Minibinder edits against bacterial ATP synthase subunit delta

Target, bacterial ATP synthase subunit delta: MSESSAHQHTYPHPQVVDRPWYPTVLDIKGQQIARVYAEALLKAARQQQAEDAVLEELDSLVDDVLHSYPELELYLASGIVSRRRKAETIHKLFEGRAHPLVLHFLLVLNDHDRLDLLRTMVKAYKQLRDREARRVRVEVVSAVPLGEGYLEQITGQLRDIFHLEPLVYNRVEPELLGGLVVRMGDWVFDGSLRSSLEKLEKELLARSAYAIQTQRDRFSTASGD

Starting binder: MDEEEKKEEFLELHKEFLKLAEEKGGELSIEIQINLAISQIRFMFGHLEPAIKTMKKAIKLLQ

Co-folded model of the target and the binder:
């Protein structure tokens, strides 16, 4: 939500995922801009059913080309080399060799003087692909409609538990008694009070020989007081 | 501390929740229903401390 940002750092997800929590402001802004470019590229690639081909070429660009020729990366990111010269270089290196979408996006980054974000954009593209591959449909069945705030709460909790991106949908069954049913893939979690009691009793019966009722019996000393 | 002790704590809290819910007539607010379901899911998947915390929240909301 919109809260908290009066603090110097956002609550969730300091840079524990990839880097220290305290990036510079320019670092954060560059990452956000790179994400926008990566989202646009992913959308275009998806429309051409080329998501994997584009990913493979972006990997090759970073791991093979830029790794073997670090001066090229410096050249492309330089503020003193004209956009026209950079475009000529991009065409010479990639036209006829790279996927047309990759070539096009290099030229778009060049038009905006943002070739400095190339590595960051490739990383963002990979992260977006990974996140979408972890999406799962989740159905929450309730007796009354759940508001969007409750669905967002459930989504966040399920994300934390499973490390997936749940797509939560609410189905209303007015005859449902006492609780929520959560369906995720082949898993059904019946959160009714009755179902939970039956599971608890089964667990307790399995532990009957274990018979440690000590909190209540051992030493509650009404007489010892 | 001990995984078995945490499982036992959760089960006792769950029994306490059920007793309180019955005393209150069995009708639960949506917030309580969500916390109950989430606590049970966490317990079933071995996240014992978060499950206990969530069940305690459900009990507090019920009171």
């Amino acid at each position: 939500m919109s809260e908290s940002s009066a603090h110097q750092h956002t609550y969730p997800h300091p840079q524990v995922v990839d880097r220290p929590w305290y990036p510079t402001v320019l670092d954060i802004k560059g990452q956000q801009i790179a994400r926008v470019y990566a989202e646009a590229l992913l959308k275009a690639a998806r429309q051409q059913q080329a998501e994997d081909a584009v990913l493979e070429e972006l990997d090759s660009l970073v791991d093979d080309v830029l790794h073997s020729y670090p001066e090229l990366e410096l050249y492309l990111a330089s503020g003193i080399v004209s956009r026209r010269r950079k475009a000529e270089t991009i065409h010479k290196l990639f036209e006829g060799r790279a996927h047309p979408l990759v070539l096009h996006f290099l030229l778009v980054l060049n038009d905006h003087d943002r070739l400095d974000l190339l590595r960051t954009m490739v990383k963002a593209y990979k992260q977006l692909r990974d996140r979408e591959a972890r999406r799962v449909r989740v159905e929450v069945v309730s007796a009354v409609p759940l508001g969007e705030g409750y669905l967002e709460q459930i989504t966040g909790q399920l994300r934390d538990i499973f490390h997936l991106e749940p797509l939560v949908y609410n189905r209303v069954e007015p005859e449902l008694l006492g609780g929520l049913v959560v369906r995720m893939g082949d898993w059904v979690f019946d959160g009714s009070l009755r179902s939970s009691l039956e599971k608890l009793e089964k667990e307790l019966l399995a532990r009957s020989a274990y018979a440690i009722q000590t909190q209540r019996d051992r030493f509650s000393t009404a007489s010892g007081d | 501390m001990d995984e078995e002790e945490k499982k036992e704590e959760f089960l006792e809290l769950h029994k306490e929740f059920l007793k309180l819910a019955e005393e209150k007539g069995g009708e639960l607010s949506i917030e309580i229903q969500i916390n109950l379901a989430i606590s049970q899911i966490r317990f079933m998947f071995g996240h014992l401390e978060p499950a206990i915390k969530t069940m305690k929240k459900a009990i507090k909301l019920l009171q």

All structures and outcomes here were computed, and none was confirmed by experiment.

Step 1. Bottom line on p.Glu31Arg: poorer predicted binding than the starting design, which served as the reference. In the binder's second helix, Glu31 had rested against target Tyr150, whereas arginine only grazed it. Lost packing or the reversed charge may have been responsible. The edit was dropped.

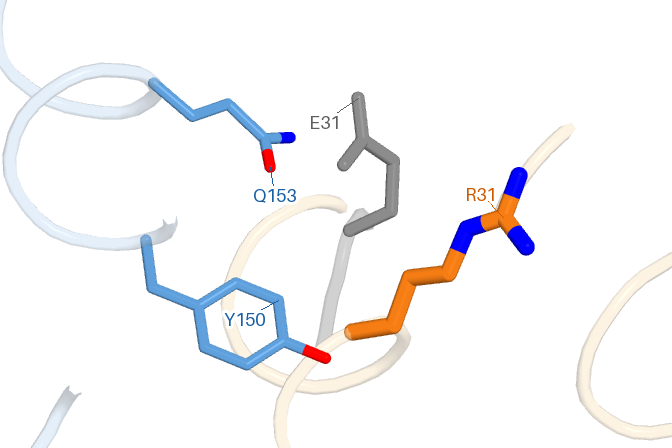
The edit p.Glu31Arg beside target Tyr150 and Gln153, with the old side chain gray, the new one orange and target residues blue. Here and below, any dashes link polar atoms that lie close in one sampled model; the discussion ignores those that don't recur across predictions.

Step 2. Predicted binding after p.Leu28Ile and p.Ile34Phe: sharply reduced. Binder Leu28, in the loop between helices, had touched target Leu193, and Ile34, in the second helix, had met target Tyr150 and Ile154. The variant could not be placed reliably, so its contacts offered no explanation. Neither edit was kept.

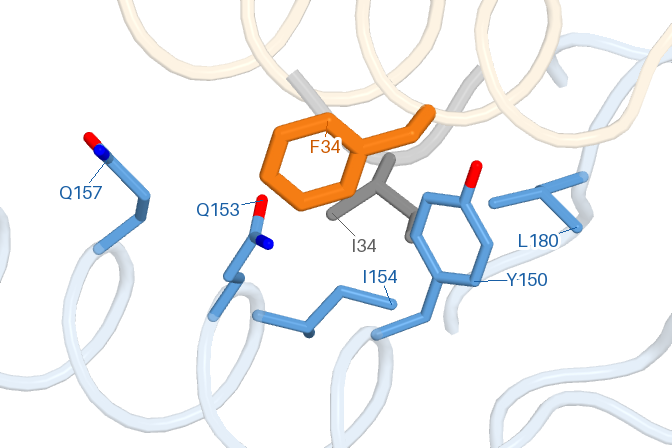
The edit p.Ile34Phe with target Tyr150, Gln153, Ile154, Gln157 and Leu180.

Step 3. With p.Glu31Met, the binder ranked alongside the reference in predicted binding. Methionine kept the contact with target Tyr150 and also reached Gln153, to no evident benefit. A negative charge therefore seemed dispensable here, though Glu31 stayed.

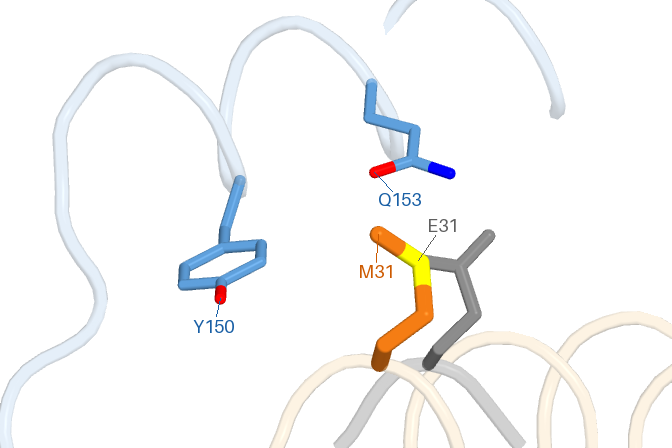
The edit p.Glu31Met beside target Tyr150 and Gln153.

Step 4. The outcome of p.Ala37Val was a large gain in predicted binding. Ala37, in the binder's second helix, had made no lasting contact, while valine reached target Leu180, Val182 and Gly191. Its two extra methyl groups probably filled a hydrophobic gap. Binder Ala21 also gained contact with target Leu193, and binder Ile34 with target Leu180. This design became the reference.

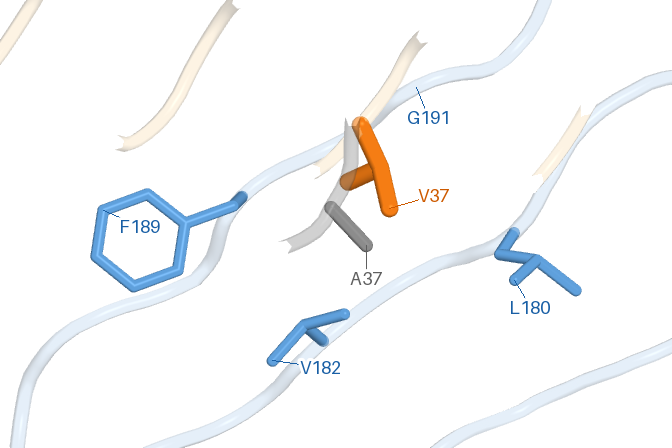
The edit p.Ala37Val with target Leu180, Val182, Phe189 and Gly191.

Step 5. When p.Lys19Arg and p.Phe45His were introduced, modelled binding held steady. Position 19, in the binder's first helix, had no persistent partner before or after. In the second helix, Phe45 had touched target Phe162, Trp187, Phe189, Ala211 and Gln215; histidine met only Ile161 and Phe162. A hydrogen bond gained between binder Gln40 and target Ser196 may have compensated, or the wider contacts may have mattered little. The reference stood.

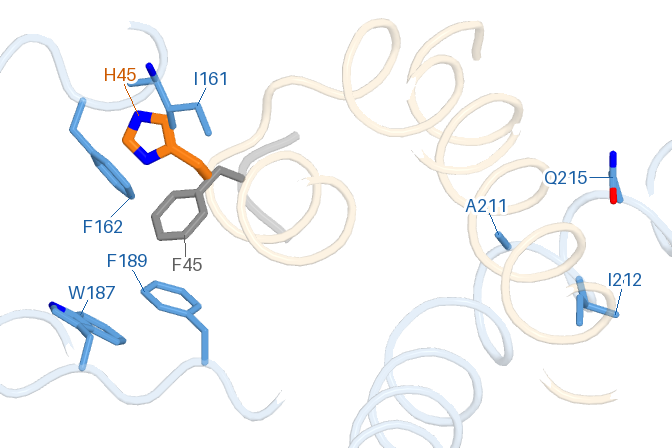
The edit p.Phe45His with target residues including Ile161, Phe162, Trp187 and Phe189.

Step 6. Bottom line on p.Phe10Val with p.Ile38Val: weaker predicted binding. In the binder's first helix, Phe10 had skimmed target Leu204, and its replacement settled against Leu200. In the second, shortening Ile38 preserved contact with target Gln157 but lost Ile161. Binder Gln33, Leu36 and Gln40 gained contacts, while Leu18, Ala21 and Leu28 lost theirs with target Leu197 or Leu193. The cost could not be assigned to either edit, and both were dropped.

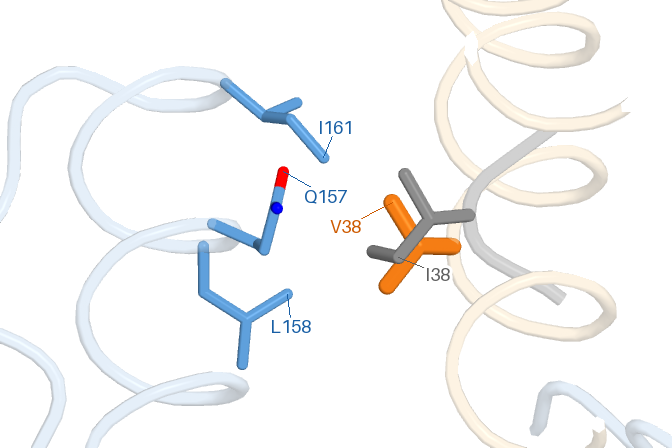
The edit p.Ile38Val beside target Gln157, Leu158 and Ile161.

Step 7. Computed binding after p.Ile34Leu: reduced. Binder Ile34 had nestled among target Tyr150, Gln153, Ile154 and Leu180, and leucine kept all but Tyr150. Since both side chains are hydrophobic and equal in size, the position of the branch probably mattered. Ile34 was retained.

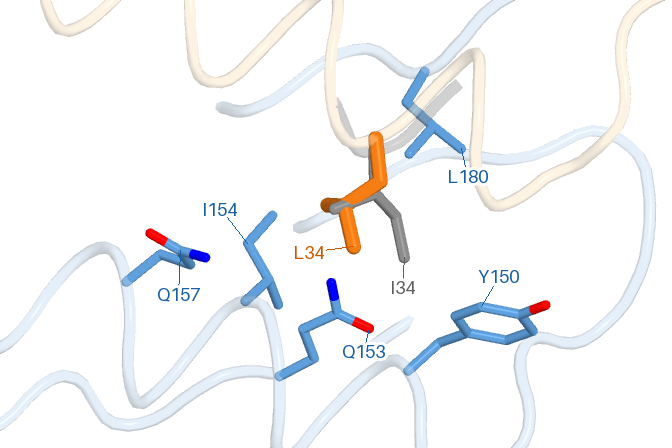
The edit p.Ile34Leu with target Tyr150, Gln153, Ile154, Gln157 and Leu180.

Step 8. With p.Phe17Lys, the design fell below the reference in predicted binding and was discarded. Phe17, in the binder's first helix, had only brushed target Leu193. Lysine made fuller contact with it, but the binder shifted on the target, and the local contact did not explain the loss.

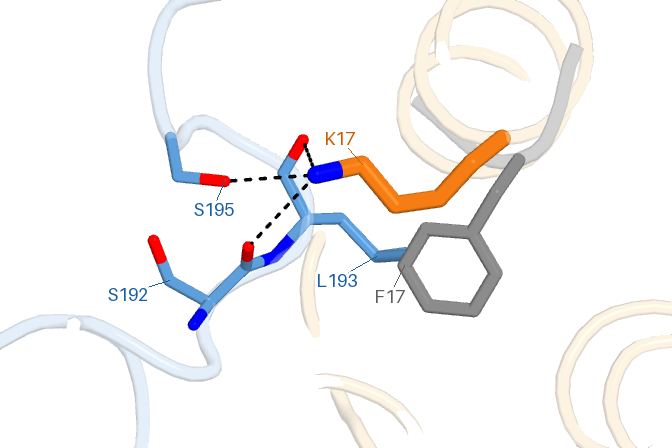
The edit p.Phe17Lys near target Ser192, Leu193 and Ser195, with the old binder laid onto the new pose.

Step 9. The outcome of p.Ile30Glu with p.Met44Tyr, both in the second helix, was a loss of predicted binding. Glutamate kept isoleucine's contacts with target Leu146 and Tyr150, but brought a charge to a largely nonpolar surface. Binder Met44 had touched target Phe189, Leu204 and Arg207, with a backbone hydrogen bond to Ser208; tyrosine met only Trp187 and Phe189. Binder Leu18 also lost target Leu197. Either edit could have done the harm, and neither was kept.

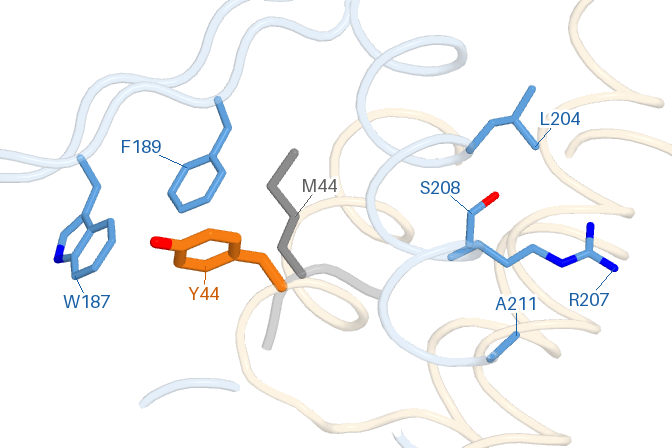
The edit p.Met44Tyr with target residues including Trp187, Phe189, Leu204, Arg207 and Ser208.

Step 10. When p.Ile41Thr was introduced, predicted binding declined steeply. Ile41, in the binder's second helix, had lain against target Ile161, Phe162, Val182 and Phe189. The smaller threonine lost Val182 and put a hydroxyl among hydrophobic side chains, where shedding its water was probably costly. Ile41 stayed.

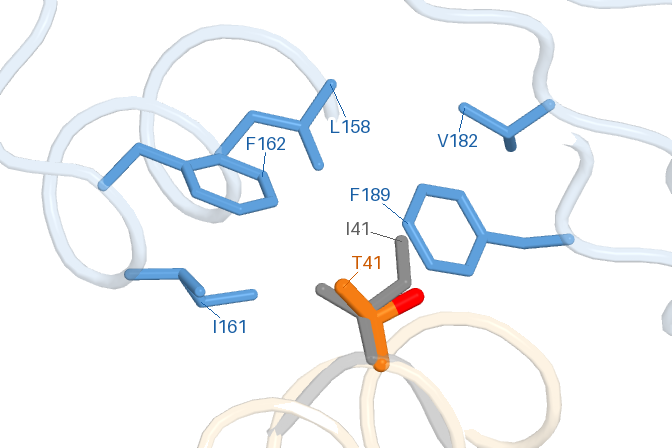
The edit p.Ile41Thr with target Leu158, Ile161, Phe162, Val182 and Phe189.

Step 11. Bottom line on p.Ile34Val: poorer modelled binding. Valine held target Ile154 and Leu180 but lost Tyr150 and Gln153, although binder Glu31 picked up target Tyr150. Isoleucine's branching apparently did not suffice without its length. The reference was unchanged.

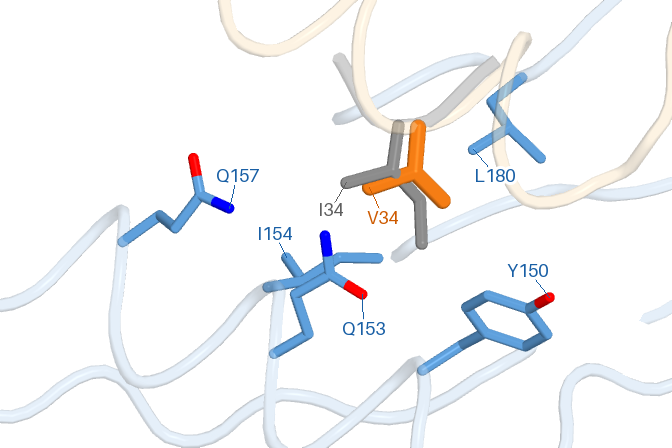
The edit p.Ile34Val with target Tyr150, Gln153, Ile154, Gln157 and Leu180.

Step 12. Predicted binding after p.Ile34Lys: greatly reduced. Lysine still touched target Tyr150 and Ile154 but lost Gln153 and Leu180, and its charge probably suited this mostly nonpolar site poorly. Binder Glu31 and Gln33 gained hydrogen bonds, and Ile41 reached target Leu158. However, binder Arg42 lost its hydrogen bond to target Gln157, and binder Phe45 left target Phe189. The edit was dropped.

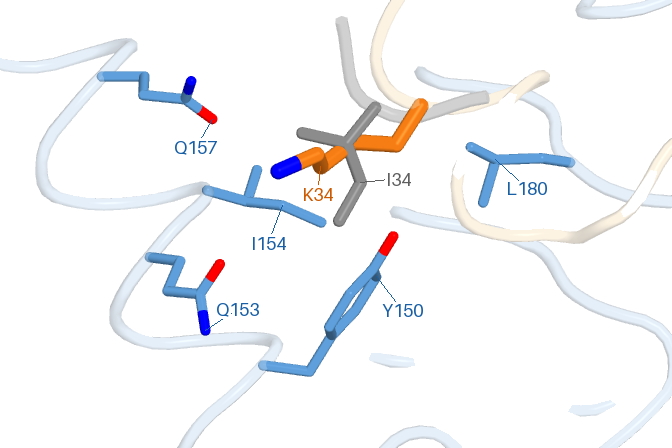
The edit p.Ile34Lys with target Tyr150, Gln153, Ile154, Gln157 and Leu180.

Step 13. With p.Ile34Phe alone, the binder ranked far below the reference in predicted binding. The ring met target Gln153 and Ile154 but lost Tyr150 and Leu180, suggesting a poor fit, even though binder Gln33 gained a hydrogen bond to the backbone of target Leu180. This edit might thus have accounted for the loss in step 2. It was not kept.

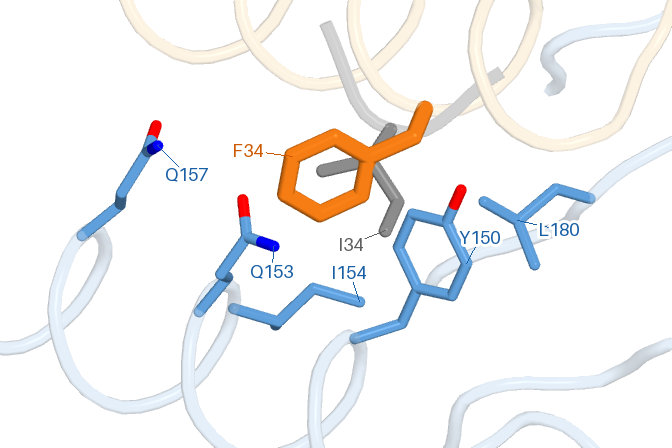
The edit p.Ile34Phe with target Tyr150, Gln153, Ile154, Gln157 and Leu180.

Step 14. The outcome of p.Gln40Ile with p.Phe45Met, both in the second helix, was a gain in predicted binding. Binder Gln40 had leaned on target Leu204, whereas isoleucine lightly touched Asp190 and Gly191. Methionine at binder position 45 kept target Phe162 and traded Trp187, Phe189, Ala211 and Gln215 for Ile212. A less polar position 40 or a more flexible position 45 may have helped, but the contacts gave no clear reason, and neither edit was tested alone. Both entered the new reference.

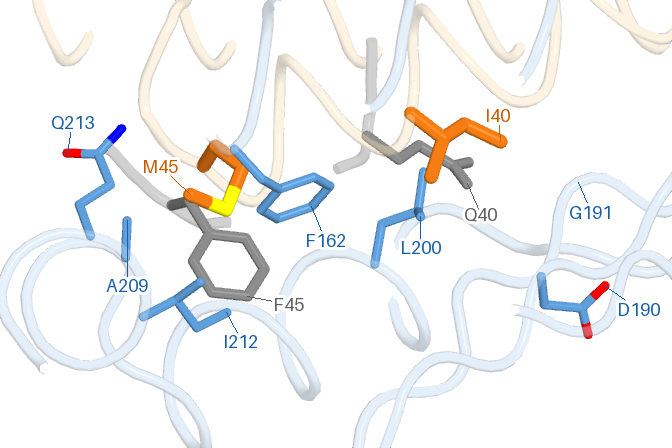
The edits p.Phe45Met and p.Gln40Ile with target residues including Phe162, Asp190, Gly191 and Ile212.

Step 15. When p.Ile34Tyr was introduced, computed binding fell sharply. Tyrosine retained target Tyr150, Gln153 and Ile154 but, like lysine and phenylalanine, lost Leu180. Binder Ile38 and Arg42 also parted from target Ile161, while binder Met45 gained it and binder Leu36 met target Gly191. The ring was probably too bulky for the site, and Ile34 remained.

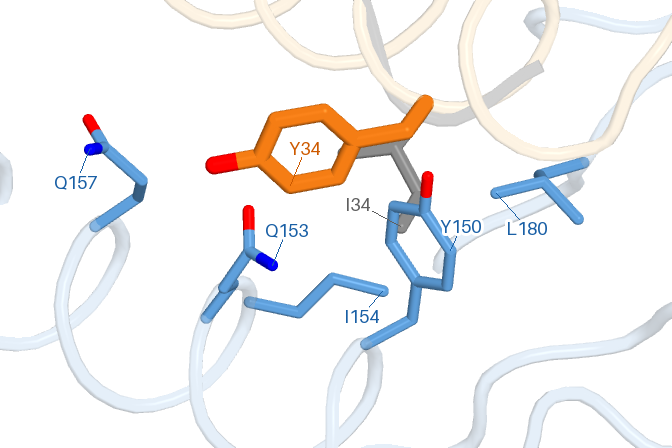
The edit p.Ile34Tyr with target Tyr150, Gln153, Ile154, Gln157 and Leu180.

Step 16. Bottom line on p.Leu11Ile: predicted binding essentially unaffected. Leu11, in the binder's first helix, had touched target Leu200 and Glu201, while isoleucine found no stable partner. Those contacts may have counted for little, or a new one between binder Leu18 and target Ser196 may have offset them. The edit was not carried forward.

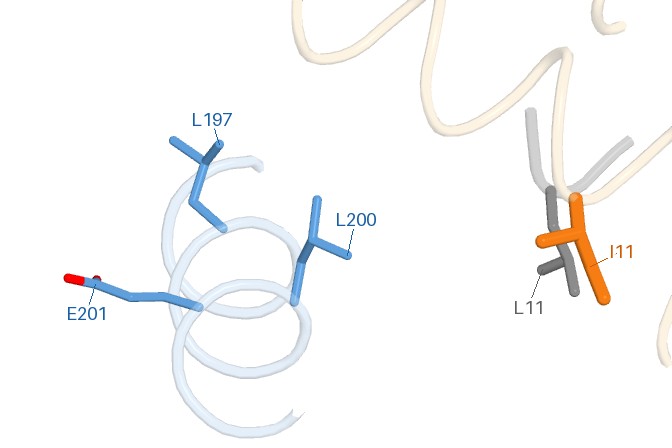
The edit p.Leu11Ile near target Leu197, Leu200 and Glu201.

The best design was the reference from step 14, carrying p.Ala37Val, p.Gln40Ile and p.Phe45Met. It ranked far above the start in predicted binding, with a confidently modelled interface.

Final binder: MDEEEKKEEFLELHKEFLKLAEEKGGELSIEIQINLVISIIRFMMGHLEPAIKTMKKAIKLLQ

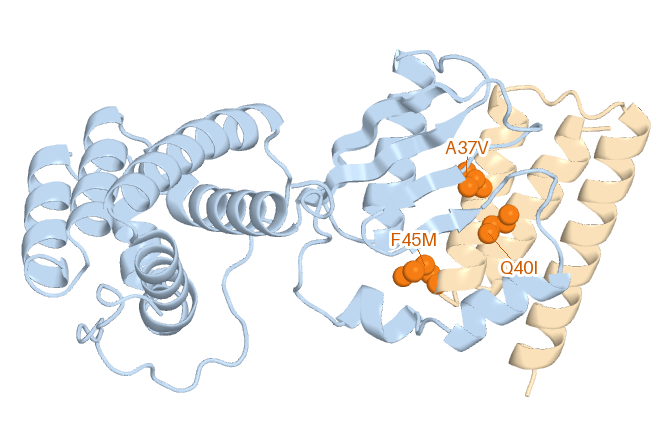
The final complex, with the target pale blue, the binder pale orange and the side chains from p.Ala37Val, p.Gln40Ile and p.Phe45Met as orange spheres.

For this target, the predictions favored a row of branched aliphatic side chains along the binder's second helix. Ile34 fitted target Tyr150, Gln153, Ile154 and Leu180, and outranked every replacement tried. Binder Val37 reached target Leu180, Val182 and Gly191 where alanine had fallen short, and binder Ile41 covered target Ile161, Phe162, Val182 and Phe189. Beside this row, the binder's hydrophobic Ile40 and Met45 were favored as a pair, while Gln33 and Arg42 supplied hydrogen bonds to the target's Gly179 backbone and Gln157, respectively.

On the binder, the predictions tolerated methionine at 31 and isoleucine at 11. They weighed most heavily against aromatic rings or lysine at 34 and threonine at 41. They also disfavored leucine or valine at 34, arginine at 31, lysine at 17, and the pairs Val10 with Val38 and Glu30 with Tyr44.